# Reshaping an antibody interface on YfcL

The target was the YfcL protein from Alteromonadaceae: MCESVNSDVAKQKFDDFVDATQAYLDGVVVYGNDQELFIASYLTGHFSLVGSNALGLDDYSLAALNRYMLESLEKAYANNEVQGQDQVQVSALWQRLFVEADVLA

The starting binder was an antibody Fv: VH: QVQLVQSGAEVKKPGSSVKVSCKASGGIFPNSFIGWVRQAPGQGLEWMGVINLPFETTDYPQRFQGRVTITADESTATAYMELRSLRSDDTAVYYCARISQNRRLGKLSVYWGQGTLVTVSS VL: DIQMTQSPSSLSASVGDRVTITCRASDMIGNSLNWYQHKPGEAPKLLIYSASTLETGVPSRFSGSGSGTDFTLTINNLQPEDFATYYCQQDNGPPSSFGGGTKVEIK

Co-folded model of the target and the binder:
């Protein structure tokens, strides 16, 4: 009973964060400049994959989501998928978006 | 649900500037876009510009480029629109709006401030 | 910047009428077109987004159509609360812009 209620709350927080984050990233298509669109689109690819994997594992921890995101980005940076300056911007954007996760909780 | 509360009405002289504030309720500024729109008496709605909060970048239509500055202060959860070199035809109600657009879900949400009347007269 | 040409600028209608408002973009905007209702003393109210999608709580007598450059808002069975000014807005990349508005007045 108590674990079921806590699981529902955790799932709701996870879903709320994912929805809010997707809504912001999609908005960059409309209101962002070319560099912002590139950074946001790159992050969206990682976020979609990581979010899908979390759902497949029934892991609704926002802390775990953040770890998976950081691991995913670090792996991509190690493979030189984006330039170093772009890496900084992608990481900064993720950190800025994830701060909202704590606030939404 | 974020509500936006704007600063009160202002009366300004031509040539001066005005800075209208737009505060997110609850003291928390969501990651989103904050747009500004005005309506002069007897005129239509006019887009003034937008700030991208996470990037802290702005975009303005050509007619306002150089006269408008949109900023945000995350510590106070407040966005600002400053319009300089005021003229009598800048008399209008000024609105801020939080814009949330989820193209994947096909949903647009817009949350408006209550409006701020700025009157420019000699 | 993309300009939006809206017509008519005003129209007179009676309760129960069907009214049609058009909007033309100066460049291709796909379906990135929103419709707003605006009444004096109130903030604008979103009616339709993505050219044809009704916002939650908006009566089904409102409908939107079009794509590319030509768009239409239709109000069927006009009600007393529908007397207002209507605006199209494009959001196909910055900056956004509004049409000039259509004032719908009681006949």
């Amino acid at each position: 009973m108590c674990e079921s209620v806590n699981s529902d709350v955790a799932k709701q927080k996870f879903d709320d964060f994912v929805d809010a984050t997707q809504a912001y990233l999609d908005g960059v298509v409309v209101y962002g400049n070319d560099q912002e669109l590139f950074i946001a689109s790159y992050l969206t690819g990682h976020f979609s994959l990581v979010g899908s994997n979390a759902l497949g594992l029934d892991d609704y921890s926002l802390a775990a989501l953040n770890r998976y995101m950081l691991e995913s980005l670090e792996k991509a940076y190690a493979n030189n998928e984006v330039q170093g300056q772009d890496q900084v911007q992608v990481s900064a954007l993720w950190q800025r978006l994830f701060v909202e996760a704590d606030v939404l909780a | 649900q974020v509500q936006l509360v704007q600063s009160g009405a202002e009366v300004k002289k031509p040539g001066s500037s005005v800075k209208v504030s737009c505060k997110a309720s609850g003291g928390i500024f969501p990651n989103s876009f904050i747009g500004w729109v005005r309506q002069a008496p007897g005129q239509g709605l006019e887009w003034m510009g937008v700030i991208n909060l996470p990037f802290e970048t702005t975009d303005y239509p050509q007619r306002f480029q150089g006269r408008v500055t949109i900023t945000a202060d995350e510590s106070t959860a407040t966005a600002y629109m400053e319009l300089r070199s005021l003229r009598s035809d800048d008399t209008a109600v000024y609105y801020c709006a939080r814009i949330s657009q989820n193209r994947r879900l096909g949903k647009l949400s817009v949350y408006w401030g209550q409006g701020t009347l700025v009157t420019v007269s000699s | 910047d993309i300009q939006m040409t809206q017509s008519p600028s005003s129209l007179s209608a009676s309760v129960g009428d069907r009214v049609t408002i058009t909007c033309r973009a100066s460049d291709m905007i796909g379906n990135s077109l929103n419709w707003y209702q605006h009444k004096p003393g109130e903030a604008p109210k979103l009616l339709i987004y993505s050219a044809s999608t009704l916002e939650t709580g908006v009566p089904s007598r409102f409908s939107g159509s079009g794509s590319g450059t030509d768009f239409t808002l239709t109000i069927n069975n006009l009600q007393p609360e529908d007397f207002a000014t209507y605006y199209c807005q494009q959001d196909n990349g910055p900056p956004s812009s509004f049409g000039g508005g259509t004032k719908v007045e009681i006949k």

Residues are numbered sequentially along each chain, not by an antibody scheme. Nobody measured binding here; every structure and outcome came from computational prediction.

Let's begin with the site, which was largely helical. Heavy CDR-H1 and CDR-H2 gathered around target Tyr24 and reached toward Arg96 and Leu97. CDR-H3 lay along target Ala23, Asp26 and Val30, while light CDR-L3 helped the heavy chain enclose target Tyr31. Each variant was made from, and compared with, the best design so far, which I'll call the parent.

## The heavy loops along the target helix

The first variant was heavy Asn31Val + Asn52Trp + Gln101Asp + Asn102His. Asn31 had hydrogen-bonded to target Glu100, and Asn52 to target Tyr24 and Glu36, while Gln101 and Asn102 rested on target Val30 and Ala23. The predicted loss was large. The antibody could not be placed reliably, so there were no new contacts to read. A bulky tryptophan may have disrupted the small polar site, but any of the four mutations could have contributed.

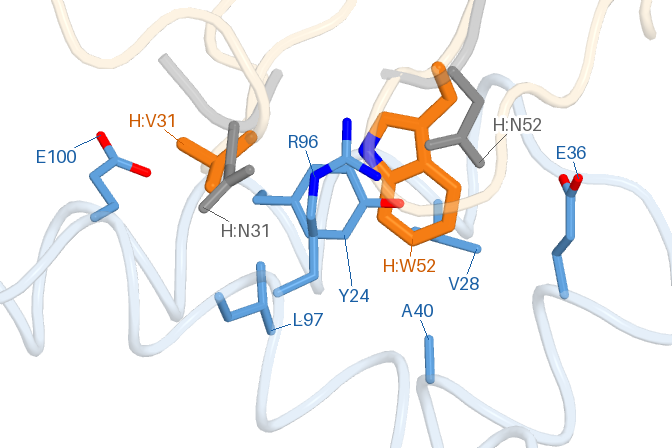
Heavy Asn31Val + Asn52Trp laid onto the parent's pose near target Tyr24, Glu36 and Glu100, with old side chains gray, new ones orange and target residues blue. These views use one predicted model apiece and draw its polar contacts as dashes; the text follows the consensus of the predictions, so the two can differ.

Next came heavy Asn31Ser + Arg104Ile. Asn31 had lain against target Leu97 and Glu100, and Arg104 had only grazed target Gln22 and Asp26. This variant ranked worse. Ile104 met Gln22 and bonded to Asp26 through its backbone, but Ser31 hardly reached the target, and heavy Glu74 came close to the similarly charged Glu100. Those costs plausibly outweighed the added contacts.

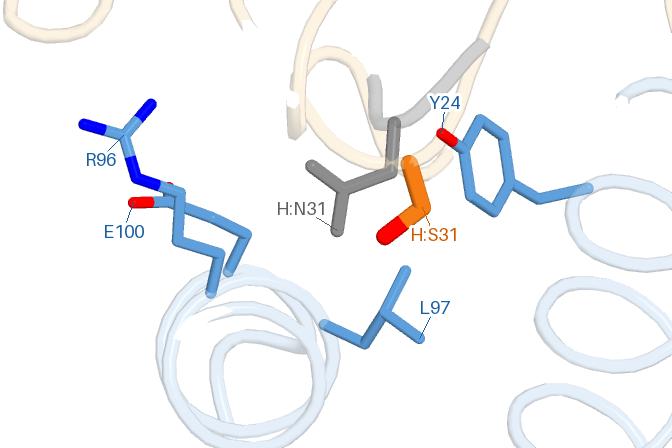
Heavy Asn31Ser beside target Tyr24, Leu97 and Glu100.

Now consider heavy Arg103Ile + light Ser96Arg. Arg103 had contacted target Asp26 and Val29, and Ser96 had brushed target Tyr31. The modelled interface deteriorated. Ile103 kept a backbone bond to Asp26 and added target Val30. The new light-chain arginine pressed on Tyr31, but heavy Trp47 and Ile99 lost that ring, and light Asp91 lost Val30. I suspect the long side chain crowded an occupied site.

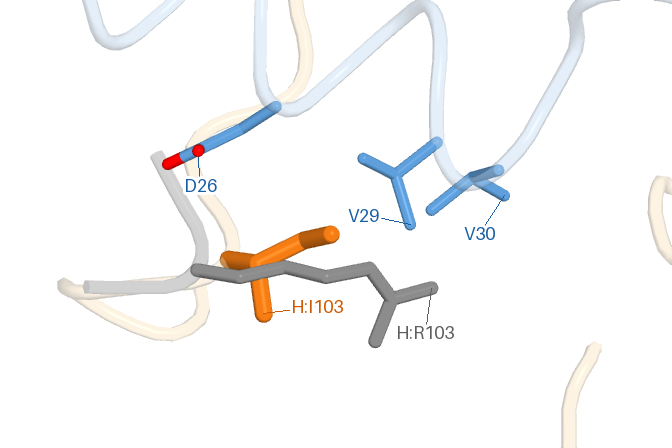
Heavy Arg103Ile with target Asp26, Val29 and Val30.

Heavy Asn31Ile + Asn102Asp replaced one asparagine bonded to target Glu100 and another resting on target Ala23. The pair was predicted to be deleterious. Ile31 spread onto target Phe17 and Tyr24 but gave up the hydrogen bonds, and Asp102 sat close to target Asp26. Repulsion between those carboxylates may have compounded the loss.

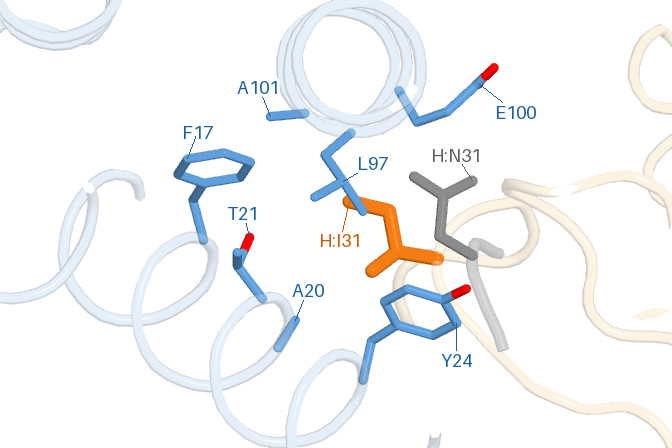
Heavy Asn31Ile among target Phe17, Tyr24, Leu97 and Glu100.

## Around target Tyr31 and Leu97

Then came heavy Arg104Tyr + light Asp91Glu. Arg104 had made only glancing contact with target Gln22 and Asp26, and Asp91 had leaned on target Val30. Here there was a predicted gain, and this variant became the parent. Tyr104 settled against Asp26, while Glu91 kept Val30 and hydrogen-bonded to target Tyr31, although light Gly93 lost its backbone bond to Val30. Glutamate's extra methylene probably supplied useful reach, but the two mutations were not tested apart.

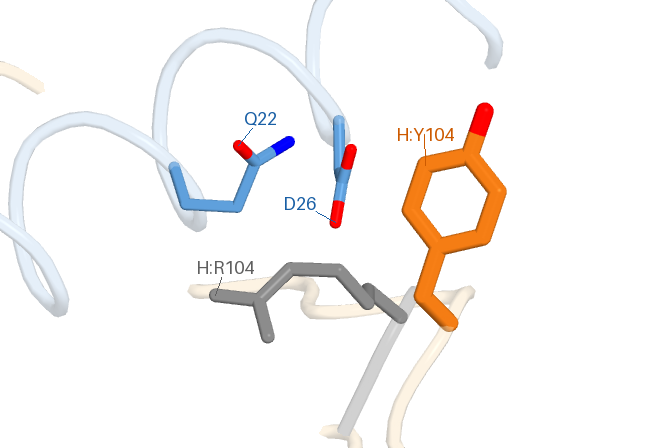
Heavy Arg104Tyr next to target Gln22 and Asp26.

The following variant carried heavy Ile28Thr + Asn31Lys + Glu56Arg + Asn102Arg. In the new parent, Ile28 had skimmed target Val103, Asn31 had bonded to the backbone of target Leu97, Glu56 had paired with target Arg96, and Asn102 had grazed target Gln22 and Asp26. It ranked worse. Lys31 added a bond to target Thr21, and Arg102 formed salt bridges with target Asp19 and Asp26. However, Arg56 faced another positive charge, Thr28 shifted to target Leu104, and light Pro94 left target Tyr31. The contacts did not show which change decided the matter.

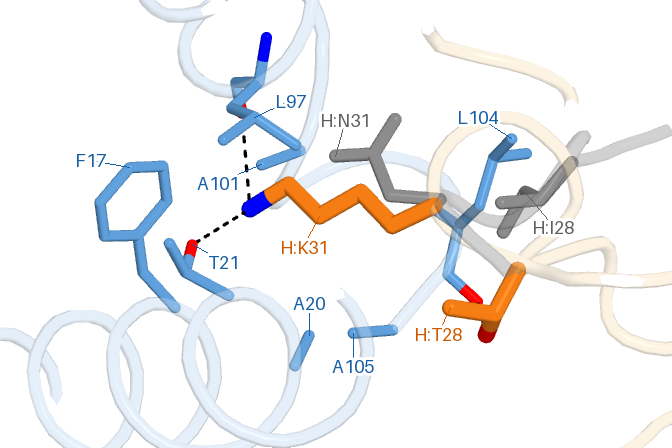
Heavy Asn31Lys + Ile28Thr near target Thr21, Leu97 and Leu104.

What about heavy Asn31Gly + Leu53Tyr? Asn31 had nestled against target Tyr24 and Leu97, and Leu53 had used its backbone to bond with target Arg96. The variant was predicted to bind much more weakly. Tyr53 kept that bond and reached target Glu100, but Gly31 offered only a backbone bond to Glu100, and light Pro94 lost target Tyr31. Removing the side chain at heavy 31 probably cost packing, and the tyrosine may have added strain.

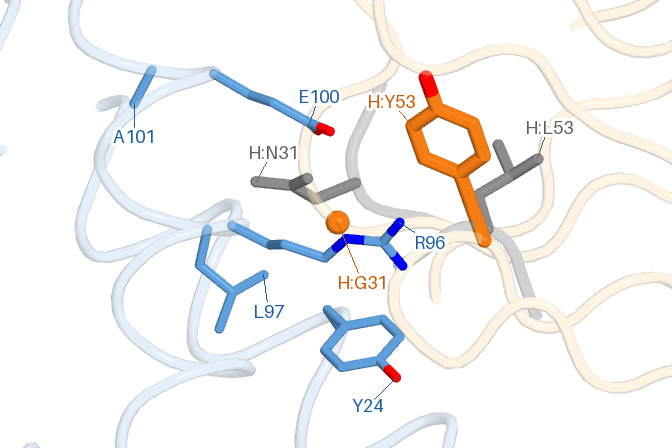
Heavy Asn31Gly + Leu53Tyr with target Tyr24, Arg96, Leu97 and Glu100.

Heavy Phe29Leu + light Glu91Arg changed a phenylalanine with no lasting target contact and the glutamate bonded to target Tyr31. The modelled interface deteriorated sharply. Arg91 held only target Val30, and light Pro94 also parted from Tyr31. A loosened grip on that tyrosine was the likely problem, though Phe29 may have supported its own loop.

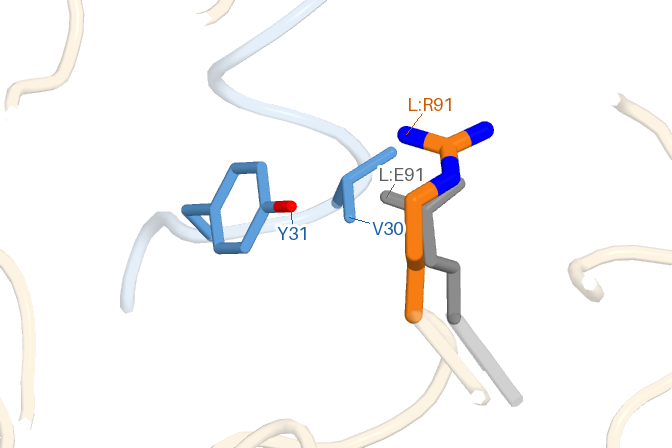
Light Glu91Arg beside target Val30 and Tyr31.

In the same region came heavy Phe33Ala + light Glu91Lys + light Gly93Gln + light Pro94Ser. Phe33 had spanned target Tyr24, Gly27, Val28 and Tyr31. Glu91 and Pro94 had also held Tyr31, with Gly93 just reaching target Val30. This variant ranked far worse, and no trustworthy arrangement of the complex emerged. Changing three partners of Tyr31 together may have dismantled its pocket.

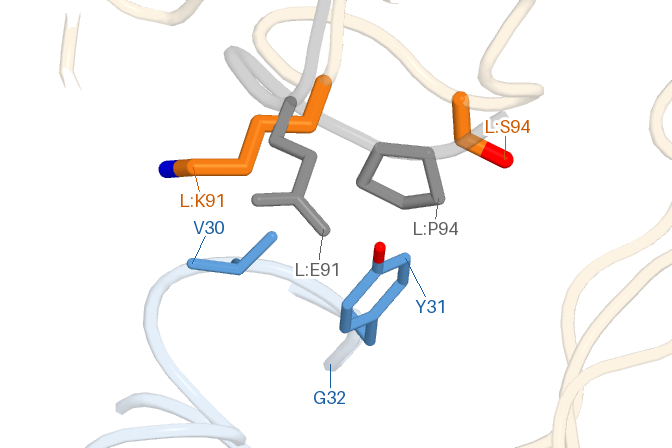
Light Glu91Lys + Pro94Ser laid onto the parent's pose near target Val30, Tyr31 and Gly32.

## From target Arg96 across to Asp19

Back in CDR-H1, we had heavy Pro30Ile + Asn31Lys. Pro30 had scarcely met target Glu100, while Asn31 had contacted target Tyr24 and Leu97. The pair was predicted to be beneficial and was carried forward. Ile30 lay against target Arg96. Lys31 stretched along target Ala20 and Thr21, bonding to both Thr21 and the Leu97 backbone. Lysine's long stem and hydrogen-donating tip seemed well suited here, but it had also appeared in a losing variant, so its companions evidently mattered.

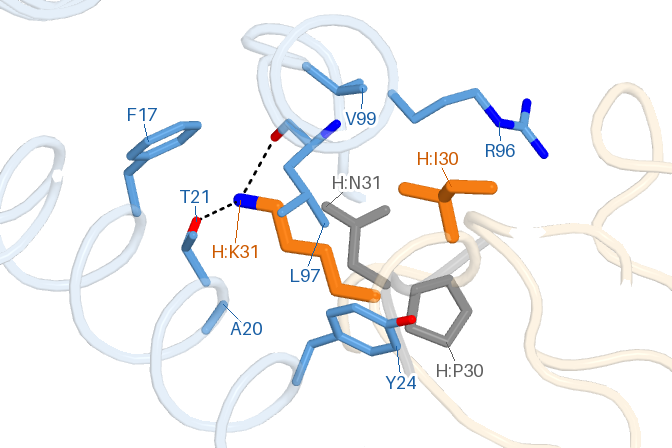
Heavy Pro30Ile + Asn31Lys among target Ala20, Thr21, Arg96 and Leu97.

On that parent came heavy Pro54Gly + Glu56Arg + Asn102Arg + Tyr104Arg. Pro54 had rested on target Tyr24 and Leu97, Glu56 had formed a salt bridge with target Arg96, and Asn102 and Tyr104 had only brushed target Asp26. The modelled interface improved, and all four mutations entered the parent.

The backbones of Gly54 and heavy Phe55 now bonded to Tyr24, perhaps because glycine freed the loop. Arg102 bridged target Asp19 and Asp26, and the restored Arg104 bonded to target Gln22. Arg56 lay against Arg96 despite their like charges, so it may simply have been tolerated. With Lys31, Arg56 and Arg102 all accepted, suspicion for their earlier joint loss fell on heavy Ile28Thr, although the surrounding sequence also differed.

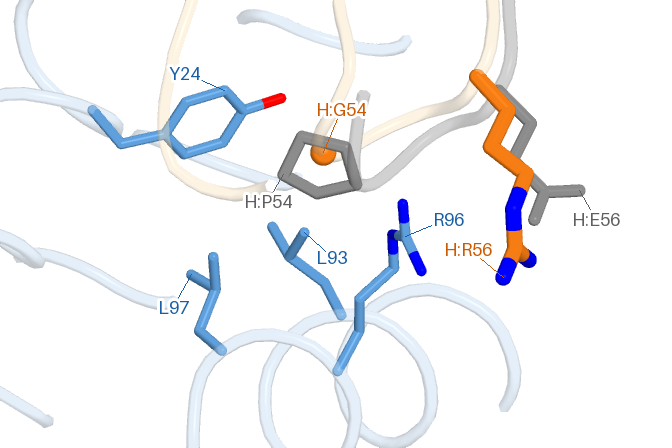
Heavy Pro54Gly + Glu56Arg with target Tyr24, Leu93, Arg96 and Leu97.

Heavy Ile28Leu + Lys31Arg followed. Ile28 had touched target Val103, and Lys31 had bonded to target Thr21 and Leu97. The result was a predicted loss. Leu28 moved to target Ala20, while Arg31 kept the packing and added target Phe17 but made neither hydrogen bond. Keeping the positive charge was apparently no substitute for placing the donor well.

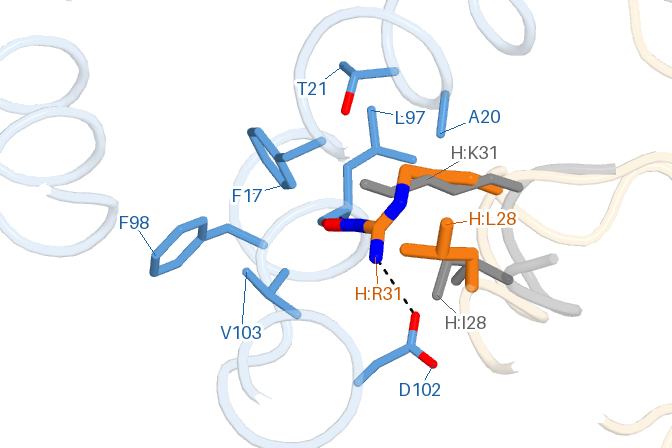
Heavy Ile28Leu + Lys31Arg near target Ala20, Thr21, Leu97 and Val103.

## CDR-H3, CDR-L3 and the neighbouring loops

Take heavy Arg102His + light Pro94Leu. Arg102 had paired with target Asp19 and Asp26, and Pro94 had flanked target Tyr31. The combination was predicted to be about neutral, and the parent stayed. His102 hydrogen-bonded to Asp19 and still covered target Gln22 and Ala23, while Leu94 kept Tyr31. Either the salt bridges were replaceable or the two mutations offset each other.

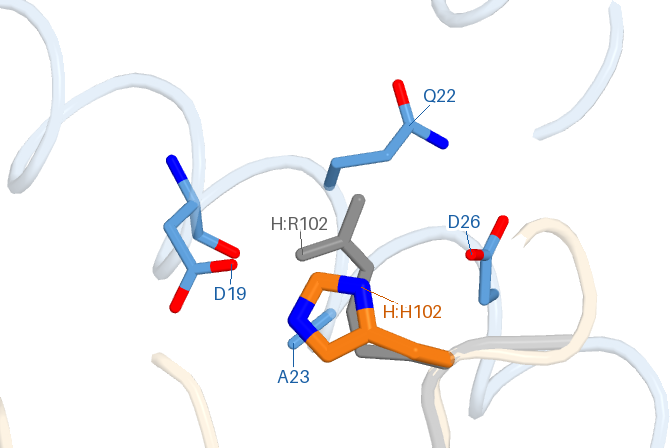
Heavy Arg102His among target Asp19, Gln22, Ala23 and Asp26.

Another variant combined heavy Gly26Leu + heavy Ile28Val + light Glu91Tyr + light Pro94Phe. Gly26 had made no consistent contact, Ile28 had touched target Val103, and both light-chain residues had held target Tyr31. It was predicted to bind more weakly. Neither Leu26 nor Val28 engaged the target steadily. Both new rings touched Tyr31, but the hydrogen bond vanished, heavy Trp47 and Val50 lost that tyrosine, and heavy Asn52 stopped packing against target Tyr24. The aromatics may have displaced better-fitting partners.

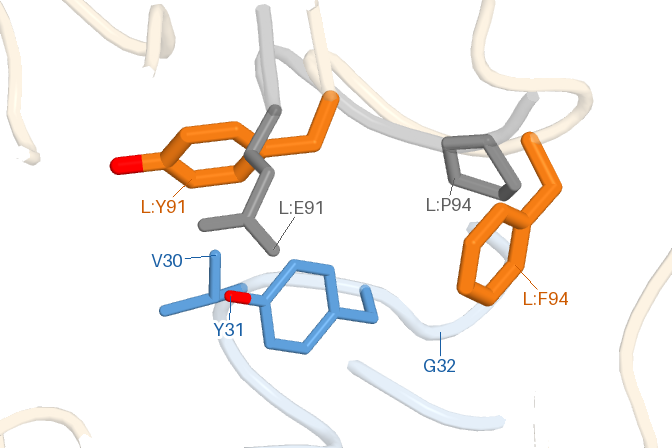
Light Glu91Tyr + Pro94Phe beside target Val30, Tyr31 and Gly32.

Then there was heavy Gly26Leu + heavy Lys31Ala + heavy Gly54Tyr + light Gly93Met. Lys31 had bonded to target Thr21 and Leu97, and Gly54 to target Tyr24 and Arg96. Gly93 had grazed target Val30, and Gly26 had no regular partner. This set was predicted to be strongly deleterious. No dependable pose was found, so I can only infer that losing lysine's reach, or putting bulk where glycine had been, spoiled the fit.

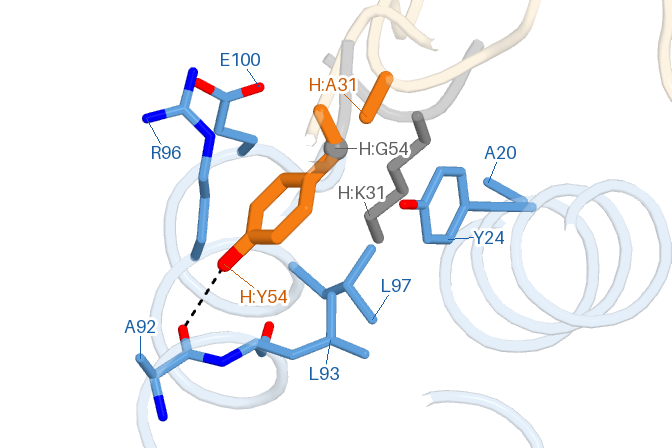
Heavy Lys31Ala + Gly54Tyr laid onto the parent's pose near target Ala20, Tyr24, Arg96 and Leu97.

Heavy Leu53Phe + Gln101Leu changed a leucine whose backbone bonded to target Arg96 and a glutamine lying over target Gly27 and Val30. It ranked far worse. Phe53 kept the bond, and Leu101 kept Val30 while losing Gly27. So small a change in contacts did not explain so large a drop.

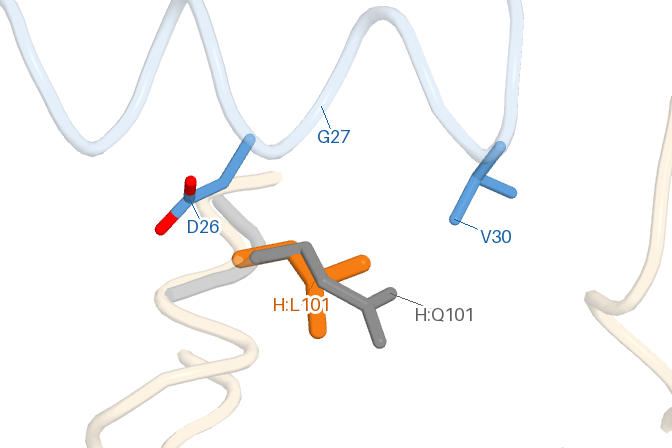
Heavy Gln101Leu with target Asp26, Gly27 and Val30.

## The whole interface

The best design carried heavy Pro30Ile + Asn31Lys + Pro54Gly + Glu56Arg + Asn102Arg, together with light Asp91Glu. Heavy 104 had returned to its original arginine. This design ranked far better than the start.

Its sequence was: VH: QVQLVQSGAEVKKPGSSVKVSCKASGGIFIKSFIGWVRQAPGQGLEWMGVINLGFRTTDYPQRFQGRVTITADESTATAYMELRSLRSDDTAVYYCARISQRRRLGKLSVYWGQGTLVTVSS VL: DIQMTQSPSSLSASVGDRVTITCRASDMIGNSLNWYQHKPGEAPKLLIYSASTLETGVPSRFSGSGSGTDFTLTINNLQPEDFATYYCQQENGPPSSFGGGTKVEIK

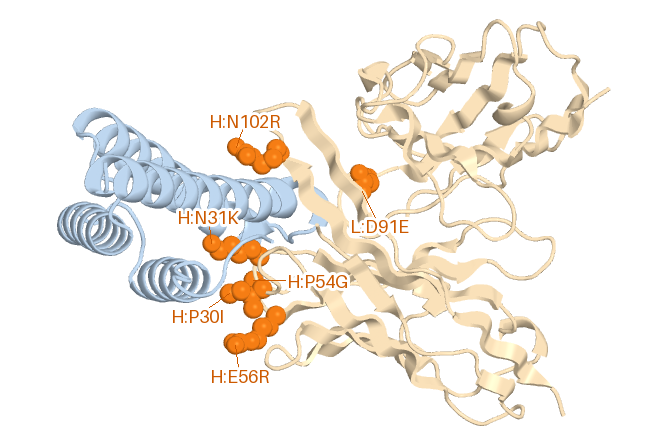
The final complex, with the target pale blue, the binder pale orange and side chains that differ from the start as orange spheres.

So what did this target want? Mutations always came in groups, so these lessons are inferences. The predictions favored a snug enclosure for target Tyr31, built from heavy Phe33, Trp47, Val50 and Ile99, a hydrogen-bonding glutamate at light 91, and proline or leucine at light 94. Around target Tyr24 and Glu36, they favored polar heavy Asn52 and Thr57, glycine at heavy 54 and aromatic heavy Phe55.

In CDR-H1, the preferred pattern was isoleucine at heavy 28 and 30, with lysine at 31 linking target Thr21 to the Leu97 backbone. Facing acidic target Asp19 and Asp26, heavy 102 fared best as a hydrogen-bond donor with some reach, either arginine or histidine.

The predictions disfavored variants with an acid at heavy 102, small or purely hydrophobic residues at heavy 31, aromatics at heavy 52 to 54, or positive charges and extra rings crowding target Tyr31. Above all, they favored adding contacts while leaving the packing around the target's two tyrosines largely in place.